# Editing a minibinder against a DinB-like protein

The target was a DinB-like domain-containing protein from Bacillales, possibly a single domain of it.

Target sequence: MSNFVVDQLGFVRRQTVDYVRSISDADAEIIPAGLKNNIIWNLGHMYVVFEKFAFQLTGEETNDPANFSKLFSPGTKPSDWDIEPPTKSQIINLLTEQMERVESVLSSNLKEEINPHYKSSTGNTYSTVEQLLGFLIYHEAMHFATIKNIKSIINNS

Starting binder sequence: GYTQEDLEEMLMAALDKYFFAAMKGDKKAREALSAEMDYIASQQPFLQEAIDIFMGYLKGEYPENFQ

Backbone model:
Amino acid sequence: MSNFVVDQLGFVRRQTVDYVRSISDADAEIIPAGLKNNIIWNLGHMYVVFEKFAFQLTGEETNDPANFSKLFSPGTKPSDWDIEPPTKSQIINLLTEQMERVESVLSSNLKEEINPHYKSSTGNTYSTVEQLLGFLIYHEAMHFATIKNIKSIINNS
Amino acid sequence: GYTQEDLEEMLMAALDKYFFAAMKGDKKAREALSAEMDYIASQQPFLQEAIDIFMGYLKGEYPENFQ
Repeated sequence: MSNFVVDQLGFVRRQTVDYVRSISDADAEIIPAGLKNNIIWNLGHMYVVFEKFAFQLTGEETNDPANFSKLFSPGTKPSDWDIEPPTKSQIINLLTEQMERVESVLSSNLKEEINPHYKSSTGNTYSTVEQLLGFLIYHEAMHFATIKNIKSIINNS
Repeated sequence: GYTQEDLEEMLMAALDKYFFAAMKGDKKAREALSAEMDYIASQQPFLQEAIDIFMGYLKGEYPENFQ
């Protein structure tokens, strides 16, 4: 049987990657008026948060591409960068590989209890792999919507 | 007023706060989540797309609780 949470996460990831392929590198680097980040940051941030929830919190091996934590962790923004970010194509390749890792590593373990349980700042407790992947569906969907909004602002400027 | 970043954080917090109770069929949690999502989308309409994607997942995974 297919794993619905993994299938839906893969669907959102594929939609995002397909959408950004046609966006120029120049557009991906623009910080639109009124916002603090850009398309590059949103793609990198998706990668960093995904590593935490899919692999770090589940006790699996994590990937930490050079400078990703420095550039893309929560609380960072492009205006503070003091090094050149990776290209859109580099991040897309990493995002594609990352989703393949979920499918190969986690698909047979979705009901496994994580140790320790993850307690969020609102007091909600995540106790299984599947629950952590469910979080990633809405995190990814939000950043996909944000990327589209950024592109719309750029197109209208 | 709220910035776009504030509204994104509010959406994440609302989902985190009500997620499990709503999946288990708690009507108060579903109503509270719906109200917070409606408010957030009223402030930044582009966030409705993210809401729709996630609600599609919940309805597909837990249809008896979201009819």

All structures and outcomes here were computed, and none was confirmed by experiment.

## Mutant 1: Y57R

Carrying Y57R, the binder was predicted to attach less firmly than the starting design, which remained the incumbent. In binder helix 3, Tyr57 had rested against target Phe4, Val5, Gln8 and Ile137. Arginine kept Phe4 and Ile137 and reached Gly134, but lost Val5 and Gln8. A flexible, charged side chain probably covered this largely nonpolar patch less well than a ring.

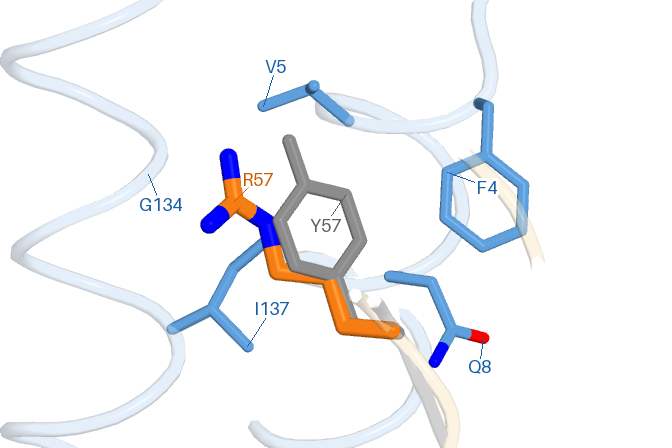
Y57R beside target Phe4, Val5, Gln8 and Ile137, with the old side chain gray, the new one orange and target residues blue. Here and below, any dashes link polar atoms that lie close in one sampled model; the description keeps to bonds found in a majority of the models.

## Mutant 2: D16R

The D16R variant showed far better predicted binding and became the incumbent. Asp16, in binder helix 1, had hydrogen-bonded to target Ser120, Thr122 and Tyr126, with a backbone hydrogen bond to Asn124. Arg16 instead lay along Ser120, Thr122, Asn124 and Tyr138 and hydrogen-bonded to Ser121 and Tyr138. Elsewhere, binder Leu11 and Leu15 gained contact with target Met142, and binder Phe19 with target Gln131, while binder Gln4, Glu8 and Phe20 lost interactions. Arginine's reach and the added nonpolar packing may both have helped.

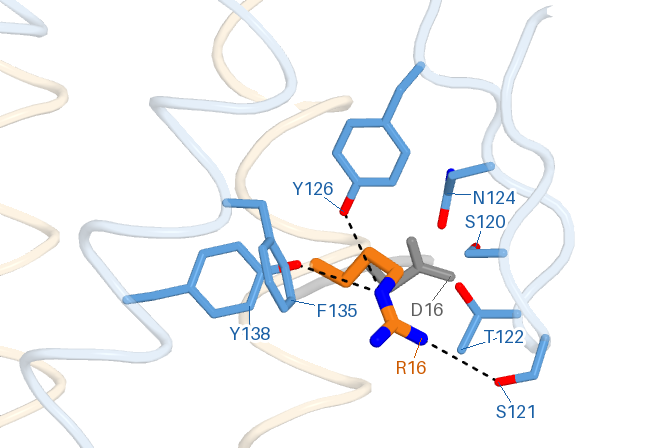
D16R among target Ser120, Ser121, Thr122, Asn124, Tyr126 and Tyr138.

## Mutant 3: M12S, L47V and F54M

When introduced together, M12S, L47V and F54M severely impaired modelled binding. Binder Met12, in helix 1, had nestled among target Phe135, Tyr138, His139 and Met142. In helix 3, Leu47 had touched target Met142, and Phe54 target Ile137 and Tyr138. The mutant could not be placed reliably, so its contacts were unknown. Trimming these hydrophobic side chains plausibly hollowed out the interface, though no single edit could be blamed.

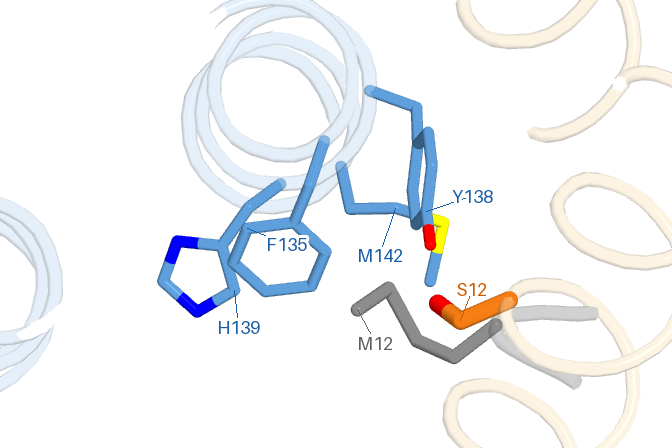
M12S overlaid on the incumbent's pose, with target Phe135, Tyr138, His139 and Met142.

## Mutant 4: F54Y

With F54Y, the binder was expected to hold the target much less firmly. Binder Phe54 had pressed its ring against target Ile137 and Tyr138, and adding just a hydroxyl left no dependable model of the complex. The site may have lacked either room for that group or a hydrogen-bond partner to offset its burial.

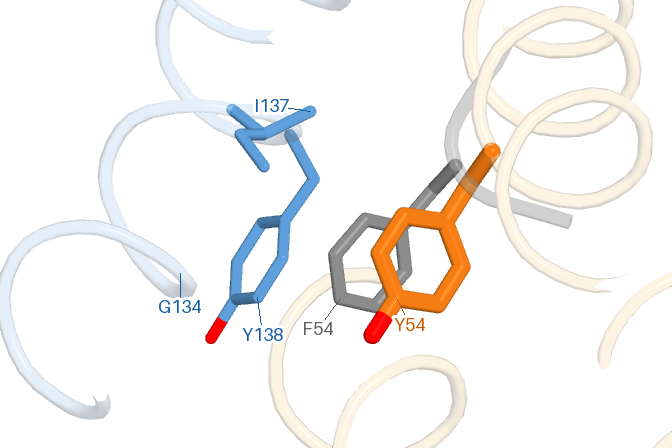
F54Y next to target Gly134, Ile137 and Tyr138.

## Mutant 5: L11Q, R16K and E49P

The variant with L11Q, R16K and E49P showed far poorer computed binding. Binder Leu11 had touched target Met142, binder Arg16 had hydrogen-bonded to target Ser121 and Tyr138, and binder Glu49 had formed a salt bridge with target Lys148. The new arrangement was uncertain. Glutamine made a nonpolar position polar, lysine offered less scope for hydrogen bonding, and proline removed a charge while probably distorting helix 3. Any of these could have contributed.

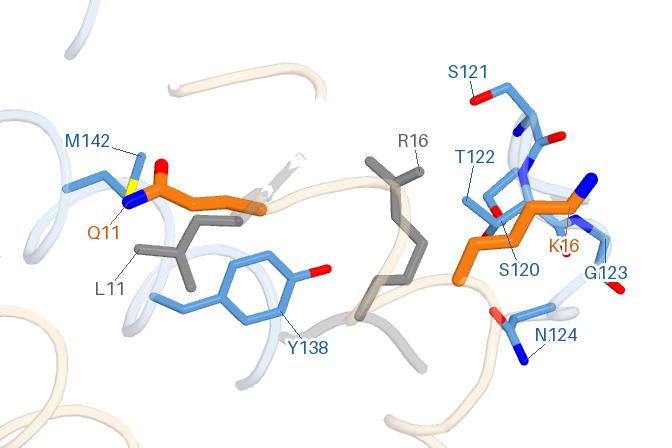
R16K and L11Q overlaid on the incumbent's pose, with target Ser120 through Asn124, Tyr138 and Met142.

## Mutant 6: A50N

Introducing A50N sharply weakened predicted binding. The methyl group of binder Ala50 had sat against target Ala141 and Met142, where helix 3 met a target helix. No trustworthy pose emerged for the mutant. Asparagine was probably too large or too polar for such a close, hydrophobic fit.

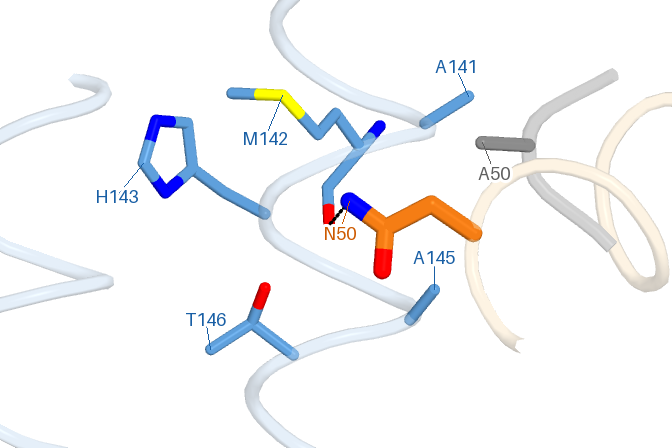
A50N facing target Ala141, Met142 and Ala145.

## Mutant 7: E49W

Carrying E49W, the binder was predicted to attach far less firmly. Binder Glu49 had lain against target Lys148 and paired with its positive charge. Tryptophan could not form that salt bridge and brought a bulky ring as well. With the mutant's placement unresolved, lost attraction and crowding both remained possible causes.

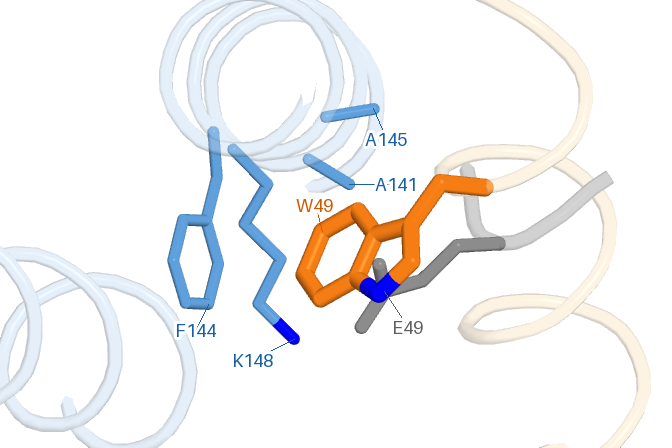
E49W near target Phe144, Ala145 and Lys148.

## Mutant 8: D52E, I53A and G60S

The variant combining D52E, I53A and G60S showed much poorer modelled binding. In binder helix 3, Asp52 had made no lasting contact, Ile53 had covered target Ala141 and Phe144, and Gly60 had only grazed target Phe4. The mutant gave no credible bound structure. Loss of the isoleucine's hydrophobic bulk was a reasonable suspect, but that edit was never tested alone.

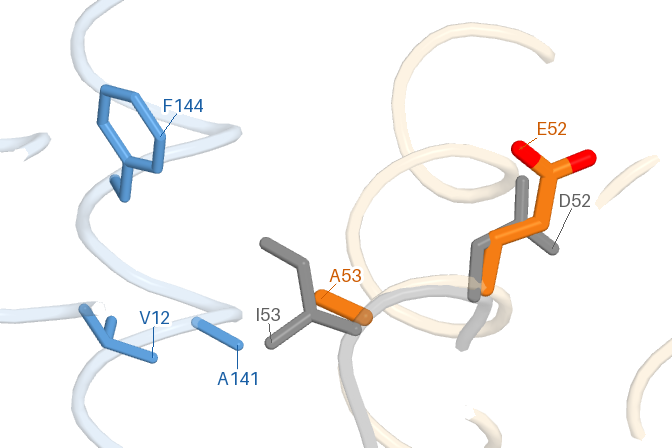
I53A and D52E overlaid on the incumbent's pose, with target Val12, Ala141 and Phe144.

## Mutant 9: F54T

When introduced into the incumbent, F54T greatly impaired predicted binding. Binder Thr54 still touched target Tyr138 but no longer reached Ile137, and a new contact between binder Phe19 and target Tyr138 did not compensate. Together with F54Y, this suggested that the site preferred both the size and the nonpolar character of phenylalanine.

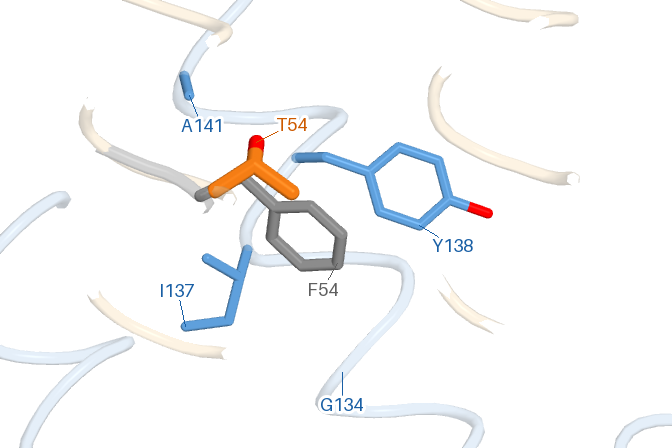
F54T beside target Gly134, Ile137, Tyr138 and Ala141.

## Mutant 10: F20Y

With F20Y, the binder was expected to attach much more weakly. Phe20, in binder helix 1, had lain across target strand residues Asn124, Thr125 and Tyr126. The tyrosine version could not be positioned with confidence. Its hydroxyl may have been hard to accommodate, but the old contacts did not explain so large a loss.

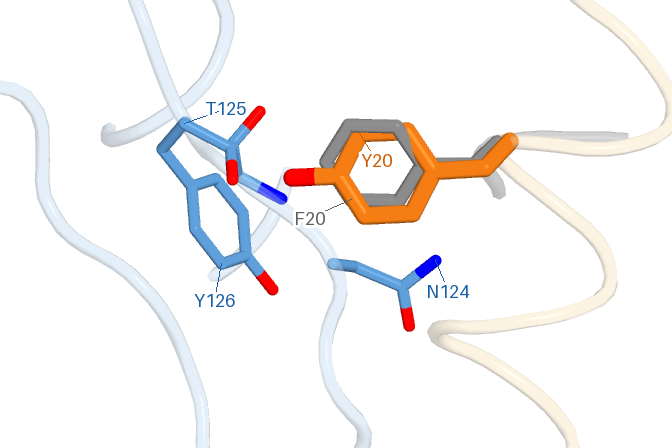
F20Y overlaid on the incumbent's pose, with target Asn124, Thr125 and Tyr126.

## Mutant 11: E61K

The E61K variant showed better predicted binding and became the incumbent, now carrying D16R and E61K. Glu61, in binder helix 3, had touched target Phe4 while sitting near the likewise negative Glu130. Lysine preserved the Phe4 contact and formed a salt bridge with Glu130, although it also approached the positive target Lys111. Binder Glu5 gained packing against target Lys36. Relief of the repulsion between the acids was a likely source of the gain.

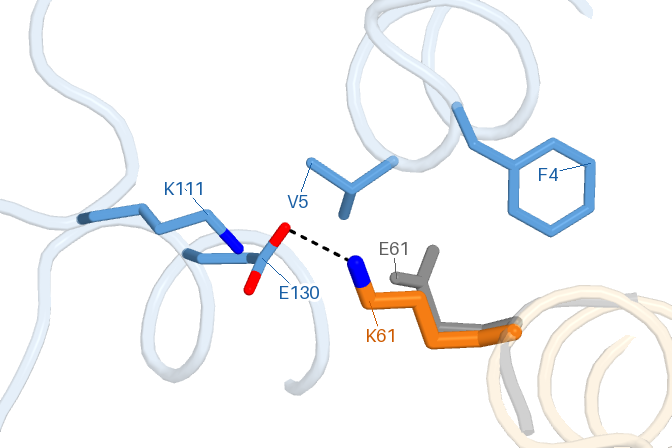
E61K with target Phe4, Lys111 and Glu130.

## Mutant 12: R16Y, M23S and K61N

Introduced together, R16Y, M23S and K61N strongly impaired computed binding. In the incumbent, binder Arg16 had contacted target Ser120, Ser121 and Thr122, binder Met23 in helix 1 had leaned on target Gln131, and binder Lys61 had paired with target Glu130. How the mutant sat was unclear. A rigid ring at 16, a shorter reach at 23 and the lost charge at 61 could not be separated as causes.

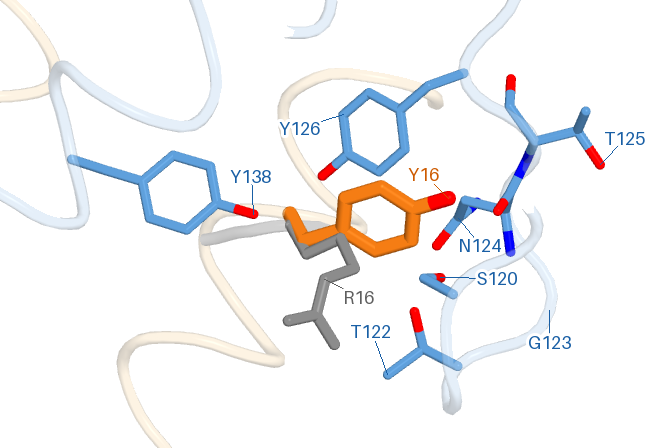
R16Y overlaid on the incumbent's pose, with target Ser120, Thr122, Asn124, Tyr126 and Tyr138.

## Mutant 13: F19I, A50L and I53M

Carrying F19I, A50L and I53M, the binder was predicted to hold on far less firmly. Binder Phe19, in helix 1, had met target Tyr126, Gln131 and Gly134, while binder Ala50 and Ile53 had both touched target Ala141. No reliable new contacts could be read. Crowding at position 50 would fit the A50N result, though the lost ring at 19 or the reshaped side chain at 53 might have mattered as much.

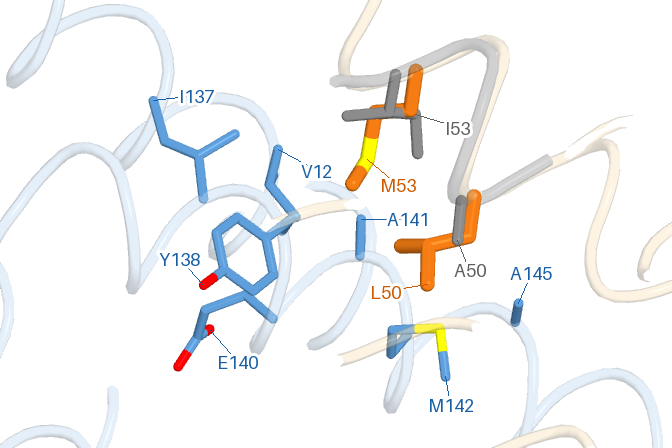
I53M and A50L overlaid on the incumbent's pose, with target Ile137, Ala141, Met142 and Ala145.

## Mutant 14: D6E, R16D and M55L

The variant with D6E, R16D and M55L showed better modelled binding and became the incumbent. Binder positions 6, in helix 1, and 55, in helix 3, had no persistent target contact before or after. The restored Asp16 gave up arginine's hydrogen bond to target Ser121 and bonded to Ser120, Thr122, Asn124, Tyr126 and Tyr138, whose hydroxyl and amide groups suit a carboxylate. Binder Met12 lost contact with target Phe135.

Arginine had earlier beaten aspartate by a wide margin, and the contacts did not fully explain the reversal. Lys61 had arrived in between and two other edits came along here, so the gain could not be assigned to R16D alone.

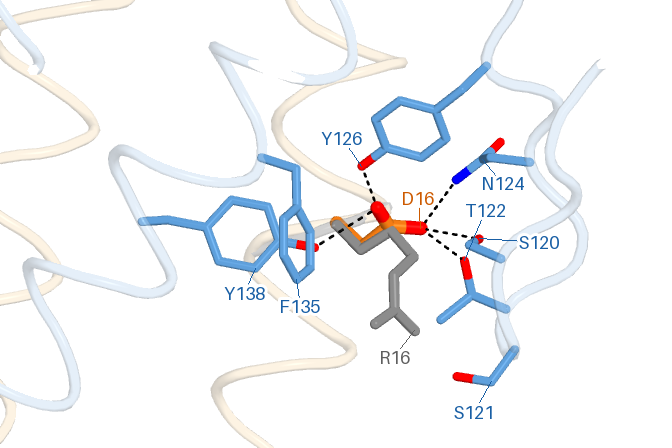
R16D among target Ser120, Ser121, Thr122, Asn124, Tyr126 and Tyr138.

## Mutant 15: F46Y

When introduced into this binder, F46Y had essentially no effect on predicted binding, and it was not kept. In binder helix 3, Tyr46 rested on target Ala145, Thr146 and Asn149 as phenylalanine had. Binder Gln4 regained contact with target Leu35, and binder Glu8 its hydrogen bond to target Thr146. Unlike positions 20 and 54, this partly polar site appeared to have room for a hydroxyl.

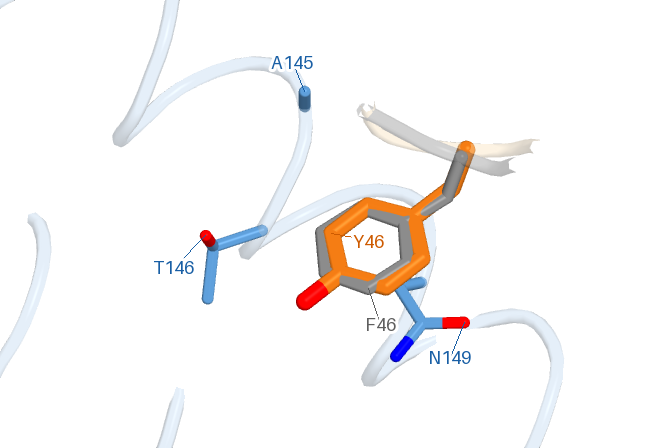
F46Y against target Ala145, Thr146 and Asn149.

## Mutant 16: Q43K, F46H and K61A

Carrying Q43K, F46H and K61A, the binder was expected to attach about as firmly as the incumbent, which stayed. Position 43, in binder helix 2, made no consistent target contact either way. Binder His46 kept target Ala145 and Asn149 but lost Thr146, and binder Gln4 picked up target Leu35. Binder Ala61 still touched target Phe4, shedding both the Glu130 salt bridge and the repulsion from Lys111. Removing the acid at 61 may therefore have mattered more than adding lysine, although the accompanying edits could have masked a loss.

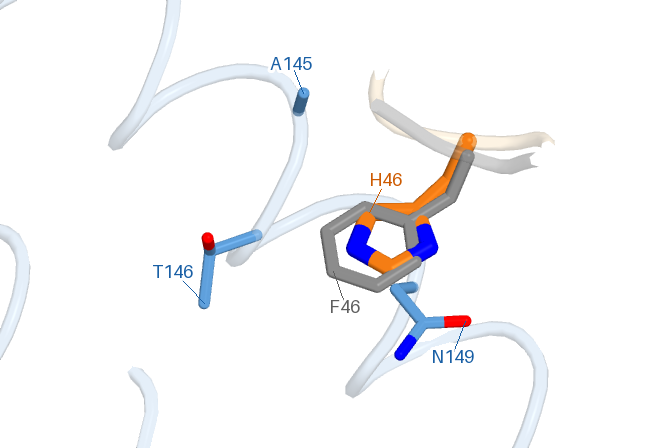
F46H against target Ala145, Thr146 and Asn149.

## The final design and what the target wants

The best design was mutant 14, which differed from the start by D6E, M55L and E61K. Its predicted binding was far better than the starting design's, and its interface was modelled with confidence.

Final binder sequence: GYTQEELEEMLMAALDKYFFAAMKGDKKAREALSAEMDYIASQQPFLQEAIDIFLGYLKGKYPENFQ

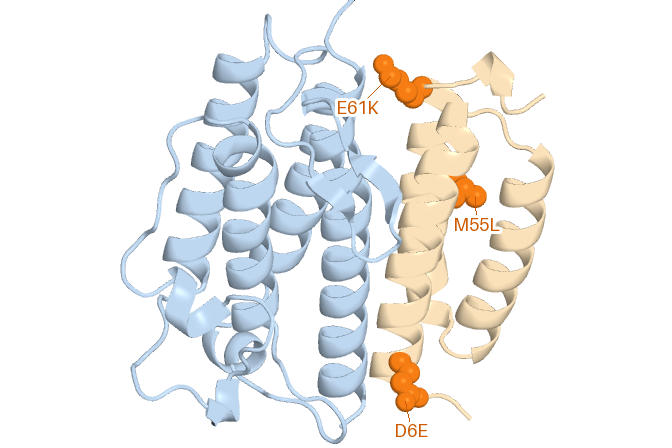
The final complex, with the target pale blue, the binder pale orange and the side chains changed by D6E, M55L and E61K as orange spheres.

The predictions favored a hydrophobic face on binder helices 1 and 3. Binder Leu11, Met12, Leu15, Leu47, Ala50, Ile53 and Phe54 covered the target helix from Ile137 to Phe144, with Phe19, Phe20 and Tyr57 extending the interface. Single edits supported phenylalanine at 20 and 54, a small alanine at 50 and tyrosine at 57. Evidence for the others came only from contacts or combined edits.

Around this face, the models favored glutamate at binder position 49 opposite target Lys148, and a nonacidic residue such as lysine at 61 near target Glu130. Position 16 suited a side chain able to hydrogen-bond with the target's Ser120 to Tyr126 segment, with arginine and aspartate each appearing in an improved design. Position 46 accepted phenylalanine, tyrosine and, alongside other edits, histidine. The predictions argued against adding hydroxyls at 20 or 54, enlarging 50, placing arginine at 57, giving up the acid at 49 or shrinking the central hydrophobic side chains.